The target is an SRR1-like domain-containing protein: MAARRFGLHLVFSKLEEALNSHNLPIIRVFGIGPISTSQDSLWQLALLLYIKEYFGVEIVTSQDPLTSEIEEEFLRSCGIQVLPPDDLLSTPPTFPNDFTLLYMIHCTQDMYENILSTYSSKENVCLQRIILIGNDPVQLSSATNNFNLQCPNIMSFTALSTIIPLPYFEPKENSFHGTSICFIEENDEN

The starting design is a 92-residue minibinder: MRKEAFEKLQEKLEELLAEILEDFDEDGLDPREIYKKAKKYFKENGLSIADLLFVFAAVADDDDDDDDDDSSRRRELAKELLALLLRDISRR

In silico complex, binder last:
Amino acid sequence: MAARRFGLHLVFSKLEEALNSHNLPIIRVFGIGPISTSQDSLWQLALLLYIKEYFGVEIVTSQDPLTSEIEEEFLRSCGIQVLPPDDLLSTPPTFPNDFTLLYMIHCTQDMYENILSTYSSKENVCLQRIILIGNDPVQLSSATNNFNLQCPNIMSFTALSTIIPLPYFEPKENSFHGTSICFIEENDEN
Amino acid sequence: MRKEAFEKLQEKLEELLAEILEDFDEDGLDPREIYKKAKKYFKENGLSIADLLFVFAAVADDDDDDDDDDSSRRRELAKELLALLLRDISRR
């Protein structure tokens, strides 16, 4: 039973496809939640740590207003840098071809829009180097009136993206409900 | 990544999960003793903190009816194991 739901190799395979041999130096985590009291948060943290270890991610940051002091210290012990929850603009520097993984499971629509806007507002547009693990943007757009006007950055990213449902990782389906891997495919040129 | 390596990891995690549930349900061991055994198993097998979190989360996530008394006791066990892990790792 649990064996059929342990799909780490599938998750890694899809992330490798998205990276297309580029490096993943950075994961930015939003909304991980209270890991000591929420089983969903615990499963989401477990997957995060598996991704961090598998890809050798140098910088993992986490921001969430619901995380307690003890939980924040645990995250630091796992090599995760804890940032103030309202600091959306602090982004570690990257090389031009490096990817950033936005790990934003069950975040609000406004959070997705605000974060994506920081990557599309500059002359050096970085959306092609973003992988988003979070709520399926197609499902978000169908639930919201005037979505195009309220969420232009989500719409722009989605229109260019390949969207892959997150392979099941846990024994039950609740912790990652409606979660997808979203990324823009690189056009190959000889 | 090699699929075979993940299958071997999965077998180890399922073995540990089964041992935790047997120690708790059948042998009535104290959660601190269960934690010490799990920690020793992890160290001897080269498992990571993510592996511990997976197993402890799975302790609470059974296939049985939520109204079952065993399910409630297992959720409390999972909370105690996690609390022990959080404090043990946070001191480092």
């Amino acid at each position: 039973m649990a064996a059929r739901r342990f799909g780490l190799h599938l998750v890694f395979s899809k992330l490798e496809e998205a990276l297309n041999s580029h490096n993943l130096p950075i994961i930015r985590v939003f909304g991980i939640g209270p890991i000591s009291t929420s089983q969903d948060s615990l499963w989401q943290l477990a997957l995060l740590l598996y991704i961090k270890e598998y890809f050798g991610v140098e910088i993992v940051t986490s921001q969430d207003p619901l995380t307690s002091e003890i939980e924040e210290e645990f995250l630091r012990s796992c090599g995760i840098q804890v940032l103030p929850p309202d600091d959306l603009l602090s982004t570690p520097p990257t090389f031009p071809n490096d990817f950033t993984l936005l790990y934003m499971i069950h975040c609000t629509q406004d959070m997705y829009e605000n974060i994506l806007s920081t990557y599309s507002s500059k002359e050096n547009v970085c959306l092609q180097r973003i992988i988003l693990i979070g709520n399926d943007p197609v499902q978000l757009s169908s639930a919201t009136n005037n979505f195009n006007l309220q969420c232009p950055n989500i719409m722009s990213f989605t229109a260019l993206s390949t969207i892959i449902p997150l392979p099941y990782f846990e024994p039950k389906e609740n912790s990652f409900h409606g979660t997808s891997i979203c990324f823009i495919e690189e056009n190959d040129e000889n | 990544m090699r699929k075979e390596a993940f299958e071997k990891l999965q077998e180890k995690l399922e073995e540990l999960l089964a041992e935790i549930l047997e120690d708790f349900d059948e042998d009535g061991l104290d959660p601190r003793e269960i934690y010490k055994k799990a920690k020793k198993y992890f160290k001897e097998n080269g498992l990571s903190i993510a592996d511990l979190l997976f197993v402890f989360a799975a302790v609470a996530d059974d296939d049985d009816d939520d109204d079952d008394d065993d399910s409630s006791r297992r959720r409390e066990l999972a909370k105690e194991l996690l609390a022990l892990l959080l404090r043990d790792i946070s001191r480092r």

The site is largely helical and hydrophobic. Binder helix 3 lies across target Leu42, Trp43 and Tyr50, helix 1 meets the stretch from target Phe6 to Phe12, and helix 4 covers target Phe74. All structures and effects on binding here come from computation, not experiment. Each step mutates the parent, meaning the best binder so far.

Step 1. Binder Phe54 rests against target Phe6, Trp43, Tyr50 and Phe169. Does Phe54→Pro make a better or a worse binder?

Prediction: A far worse binder, with no reliable pose. Proline removes the aromatic ring and probably also disrupts helix 3.

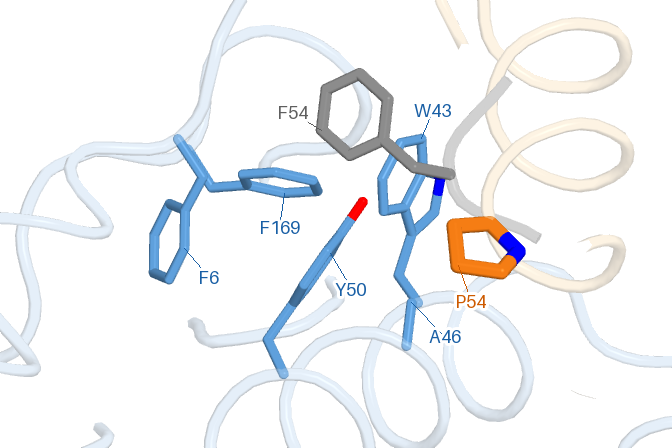
Phe54→Pro, with the old side chain gray, the new one orange, and target residues including Trp43 and Tyr50 blue. Only one of the repeated predictions is pictured each time, with dashes for its possible hydrogen bonds; a bond that most other predictions lack is treated as absent in the text.

Step 2. Binder Phe54 occupies that aromatic cluster, while Ala60 grazes target Gln39. Tighter or looser binding after Phe54→Ile + Ala60→His?

Prediction: Much looser, and no convincing complex forms. Isoleucine may be a poor substitute for a broad ring, though the histidine could share the blame.

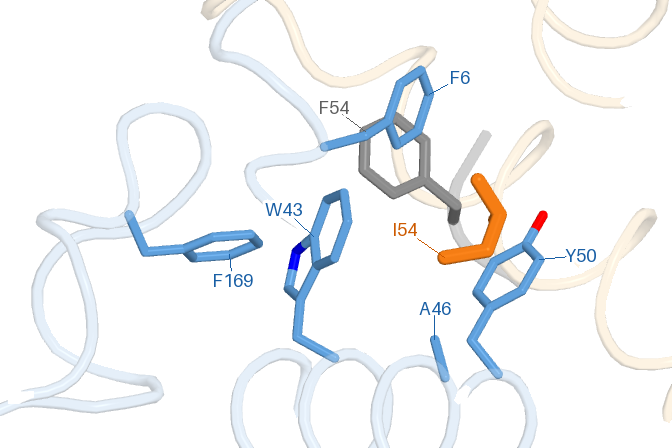
Phe54→Ile among target Phe6, Trp43, Tyr50 and Phe169.

Step 3. Binder Gln10 leans on target Phe6. Is Gln10→Ile bad news for binding?

Prediction: Yes, binding suffers. Ile10 meets target Arg5 instead, binder Leu13 leaves target Phe6, and binder Ala50 and Asp51 lose their packing against target Tyr50. New contacts elsewhere apparently fail to compensate.

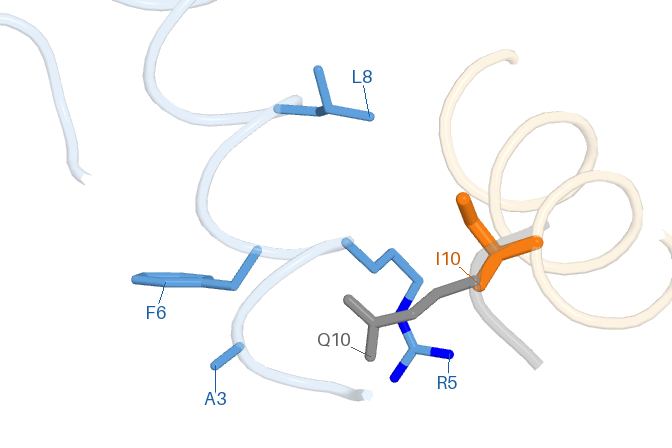
Gln10→Ile near target Arg5 and Phe6.

Step 4. Binder Ala50 touches target Leu49 and Tyr50, Leu82 touches target Ser36 and Leu42, and Ile89 touches target Phe74. Would you expect a better or a worse binder from Ala50→Phe + Leu82→Tyr + Ile89→Ser?

Prediction: A far worse binder, which cannot be placed with confidence. The two rings may crowd the interface, and serine gives up hydrophobic surface, but these effects cannot be separated.

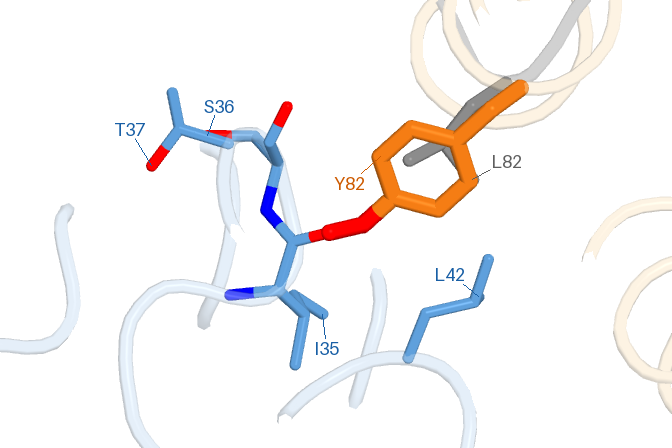
Leu82→Tyr beside target Ser36 and Leu42.

Step 5. Binder Ala57 contacts target Leu42 and Trp43 and makes a backbone hydrogen bond to target Gln39. Binder Ala58 also meets Trp43, and Leu86 meets target Ser36 and Phe74. Tighter or looser after Ala57→Gly + Ala58→Ser + Leu86→Lys?

Prediction: Looser. The binder shifts, Gly57 only brushes target Trp43, Ser58 leaves it, and Lys86 lies against target Leu42. Reduced nonpolar packing is a plausible cause.

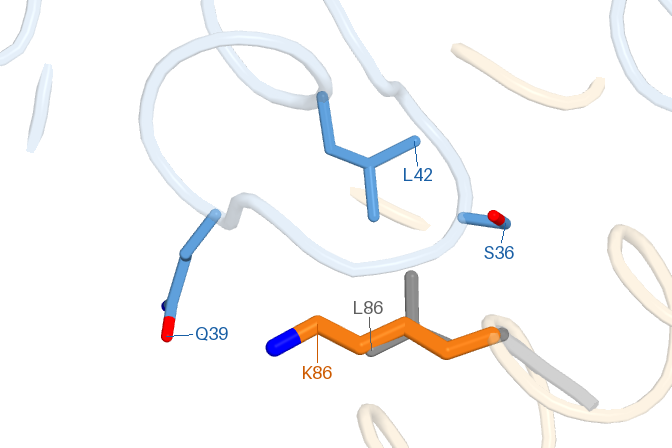
Leu86→Lys near target Ser36, Gln39 and Leu42, with the old binder overlaid on the new pose.

Step 6. Binder Ile89 sits against target Phe74. Is Ile89→Val bad news?

Prediction: No, good news: binding rises, and this becomes the parent. Val89 keeps the contact, and binder Asp63 gains a backbone hydrogen bond to target Lys172. The smaller side chain may let the binder settle more comfortably.

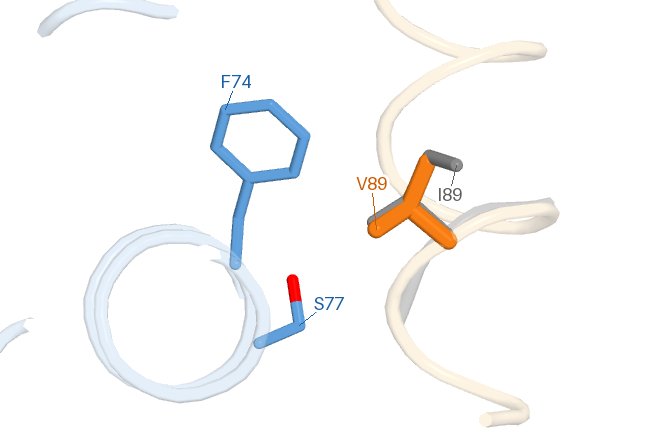
Ile89→Val beside target Phe74 and Ser77.

Step 7. Binder Leu53 nestles among target Leu42, Leu45, Ala46 and Phe74, and loop residue Asp62 makes a backbone hydrogen bond to target Lys172. Is the binder better or worse with Leu53→Met + Asp62→Lys?

Prediction: Far worse, with no dependable pose. Methionine may fit the pocket poorly, or the new lysine may repel target Lys172.

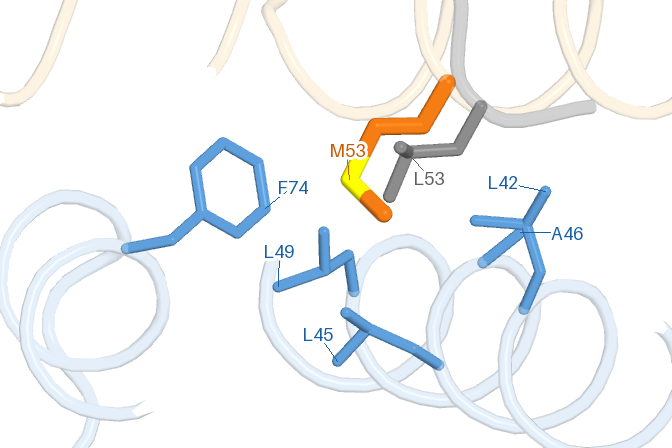
Leu53→Met among target Leu42, Leu45, Ala46 and Phe74.

Step 8. In the parent, Ala58 grazes target Trp43, Asp61 lies near the like charge of target Glu173, and Leu82 contacts target Ser36 and Leu42. Tighter or looser after Ala58→Phe + Asp61→Lys + Leu82→Met?

Prediction: Much looser. Phe58 reaches target Arg4, Trp43 and Pro171, Lys61 skims target Gln39, and Met82 meets target Leu42 and Phe74. However, binder Phe54 loses target Phe169, and binder Asp51 stops packing against target Tyr50, so added bulk may disturb the central fit.

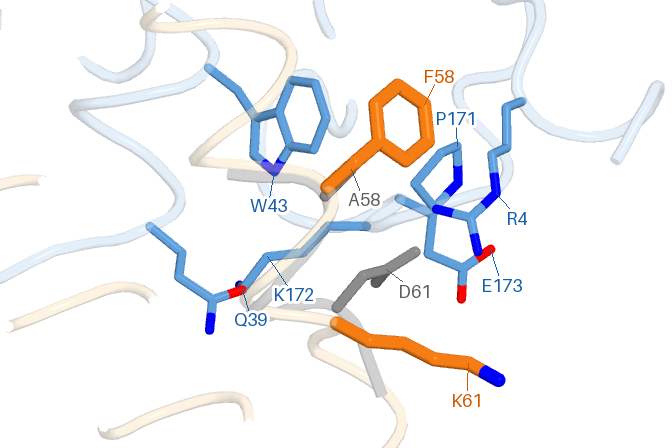
Asp61→Lys and Ala58→Phe near target Trp43, Pro171 and Glu173.

Step 9. Binder Glu14 touches target Met1, Ile49 touches target Phe74, and Phe54 fills the aromatic cluster. Does Glu14→Arg + Ile49→Phe + Phe54→Lys spell trouble?

Prediction: Yes, binding suffers greatly, and no trustworthy pose emerges. Burying a charge among aromatic rings is a likely cost, though it is not tested alone.

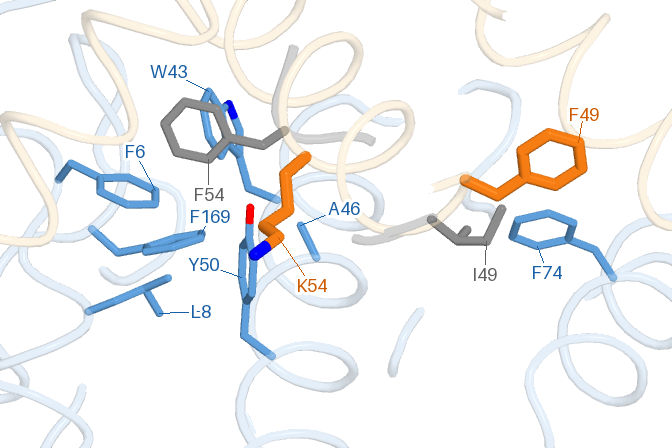
Phe54→Lys and Ile49→Phe, overlaid on the earlier pose, near target Trp43, Tyr50 and Phe74.

Step 10. Binder Ser90, on helix 4, lightly brushes target Ile70, Glu73 and Phe74. Does Ser90→Ile give a better or a worse binder?

Prediction: A far worse binder. Ile90 packs against target Ile70 and Glu73, so the contacts do not explain the loss.

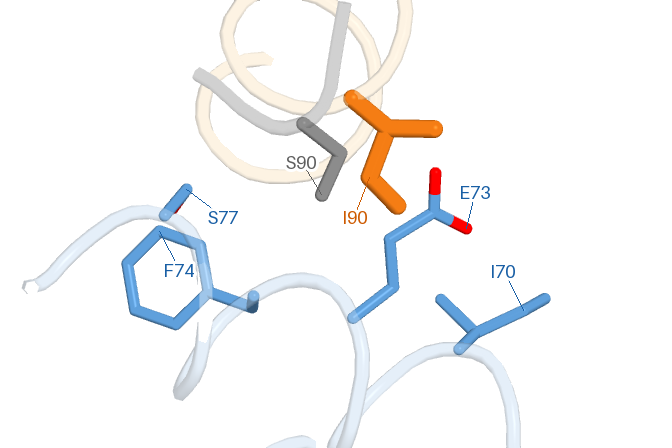
Ser90→Ile beside target Ile70, Glu73 and Phe74.

Step 11. Binder Lys3 just reaches target His9, while Phe54 contacts target Phe6, Trp43, Tyr50 and Phe169. Tighter or looser after Lys3→Ile + Phe54→Tyr?

Prediction: Tighter, and both mutations join the parent. Ile3 packs against target His9, and binder Tyr54 keeps the same aromatic partners. The gain could come from firmer helix 1 packing, the added hydroxyl, or both.

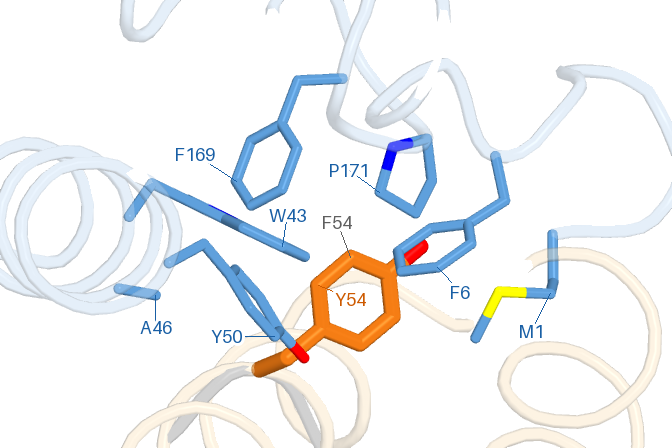
Phe54→Tyr among target Phe6, Trp43, Tyr50 and Phe169.

Step 12. Binder Lys79, on helix 4, has no lasting contact with the target. Is Lys79→Arg bad news for binding?

Prediction: Yes, binding falls sharply. Arg79 finds no stable partner either, and binder Met1 loses target Ser13, which hardly explains so large a drop.

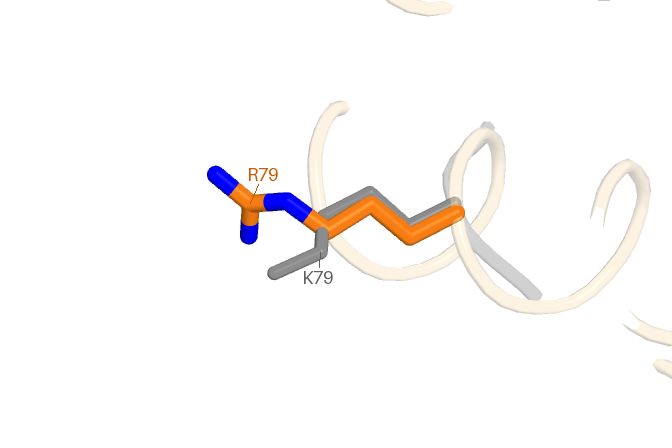
Lys79→Arg, with no target residue near enough to show.

Step 13. Binder Glu7 has no regular target partner, Tyr54 sits in the aromatic cluster, and Leu86 touches target Phe74. Better or worse with Glu7→Asp + Tyr54→Phe + Leu86→Met?

Prediction: A worse binder. Asp7 forms a salt bridge with target Arg5, and Met86 adds target Ser36, Ile70 and Glu71. Phe54, however, trades target Phe6 and Phe169 for Arg4, which may outweigh those gains.

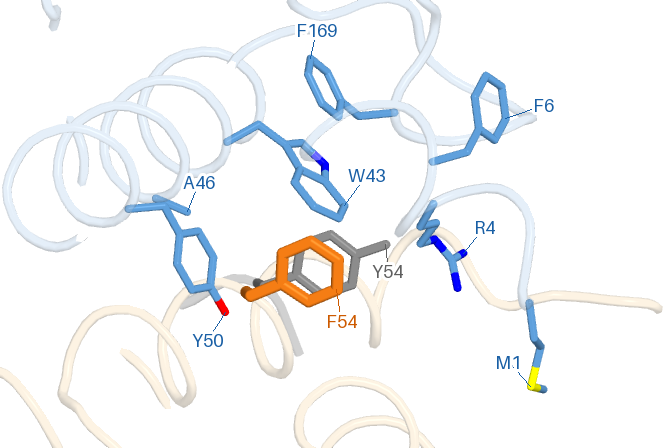
Tyr54→Phe near target Arg4, Trp43 and Tyr50.

Step 14. Binder Met1 rests on target His9 and Ser13, while Ser90 now makes no consistent contact. Tighter or looser after Met1→Phe + Ser90→Ile?

Prediction: Much looser. The pose moves, Phe1 disengages, Ile90 meets target Ile70, and binder Leu9 and Gln10 lose target Phe6. Ile90 is suspect after step 10, but Phe1 may contribute.

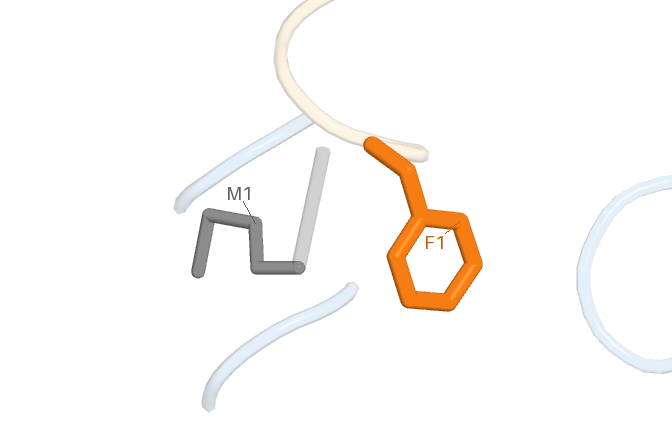
Met1→Phe, with the old binder overlaid on the new pose and no target residue close enough to draw.

Step 15. Binder Leu53 contacts target Leu42, Leu45 and Phe74. Does Leu53→Val hurt binding?

Prediction: Yes, binding suffers. Val53 keeps those partners and adds target Ala46 and Leu49, but binder Phe6 exchanges target His9 and Tyr54 for Tyr50. Leucine's particular shape may best support the surrounding packing, and valine is generally less suited to helices.

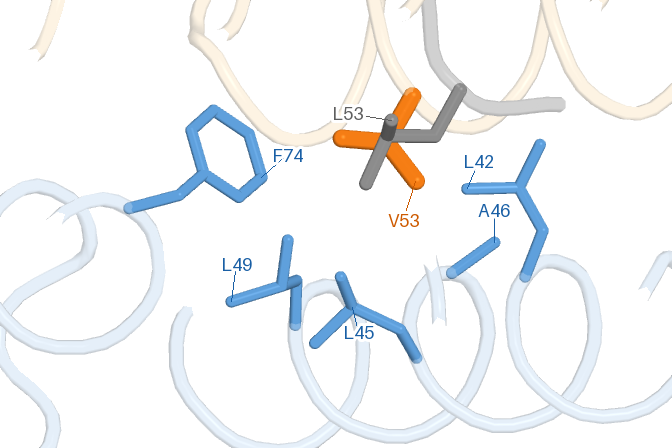
Leu53→Val among target Leu42, Leu45, Leu49 and Phe74.

Step 16. Binder Gln10 touches target Phe6, Lys79 lacks a steady partner, and Leu82 touches target Ser36 and Leu42. Does Gln10→Glu + Lys79→Arg + Leu82→Val make a better or a worse binder?

Prediction: A better binder, and the new parent. Glu10 retains target Phe6, Arg79 skims target Ser36 and Thr37, Val82 retains target Leu42, and binder Leu86 gains target Glu71. Glutamate preserves glutamine's shape, and valine may let helix 4 reseat. No single mutation earns the credit, and the effect of Arg79, harmful alone, may depend on its neighbors.

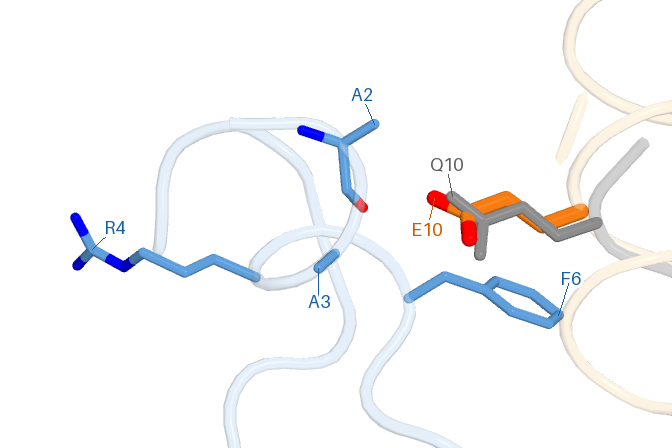
Gln10→Glu near target Arg4 and Phe6.

Step 17. Binder Tyr54 occupies the aromatic cluster, Phe56 makes no sustained contact, and Leu86 meets target Ile70, Glu71 and Phe74. Tighter or looser after Tyr54→Phe + Phe56→Leu + Leu86→Met?

Prediction: Looser. Phe54 keeps the cluster and adds target Arg5, Leu56 grazes target Leu42, and Met86 swaps target Ile70 for Ile35 and Ser36. As in step 13, binder Leu9 loses target Phe6, hinting that tyrosine helps organize this region, although neither step isolates it.

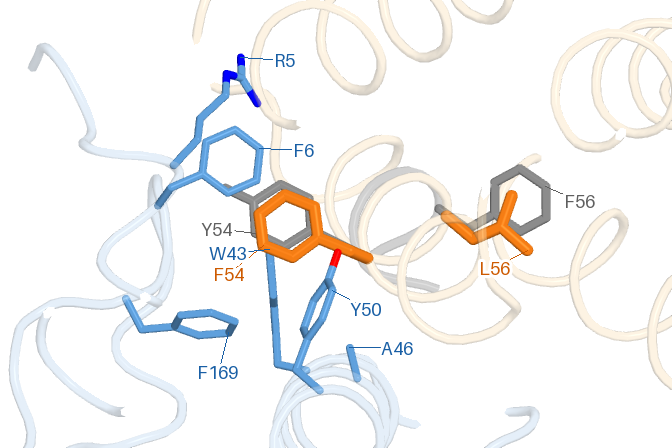
Tyr54→Phe and Phe56→Leu with target Phe6, Trp43, Tyr50 and Phe169.

Step 18. Binder Leu86 lies against target Ile70, Glu71 and Phe74. Is Leu86→Met alone bad news?

Prediction: No, it is neutral news, and the parent stays. Met86 keeps those partners and adds target Ser36. Either hydrophobic side chain seems acceptable, so the losses in steps 13 and 17 probably involve the accompanying mutations.

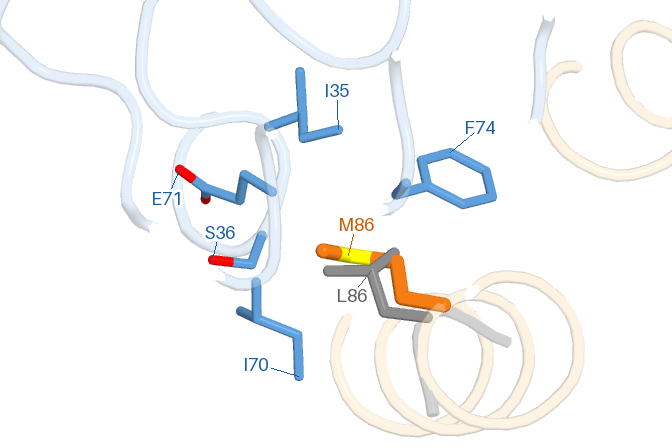
Leu86→Met beside target Ser36, Ile70, Glu71 and Phe74.

The best design comes from step 16 and carries Lys3→Ile + Gln10→Glu + Phe54→Tyr + Lys79→Arg + Leu82→Val + Ile89→Val. It has a confidently modelled interface and is predicted to bind far better than the start: MRIEAFEKLEEKLEELLAEILEDFDEDGLDPREIYKKAKKYFKENGLSIADLLYVFAAVADDDDDDDDDDSSRRRELARELVALLLRDVSRR

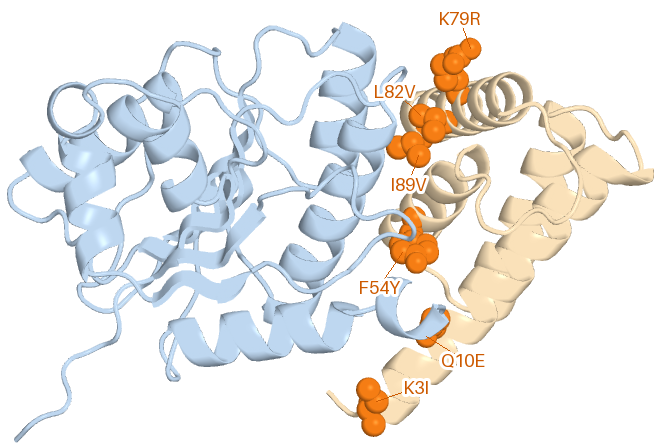
The final complex, with the target pale blue, the binder pale orange, and side chains that differ from the start as orange spheres.

The predictions favor an aromatic ring at binder position 54, probably tyrosine, among target Phe6, Trp43, Tyr50 and Phe169. Around it, they favor leucine at 53, small alanines at 50, 57 and 58, Asp51 hydrogen-bonded to target Tyr50, and an acidic loop beside target Lys172. On helix 1, the favored design sets Ile3 and Phe6 against target His9, with glutamate or glutamine at 10 against target Phe6. On helix 4, modest hydrophobic side chains fare well: valine at 82 against target Leu42, and leucine or methionine at 86 and valine at 89 against target Phe74.

The predictions disfavor proline at binder position 54, valine at 53, isoleucine at 10 or 90, and Arg79 introduced alone. Combinations that remove the ring at 54 or put large rings at 49, 50, 58 or 82 also fare poorly. Extra contacts by themselves are no guarantee of better predicted binding.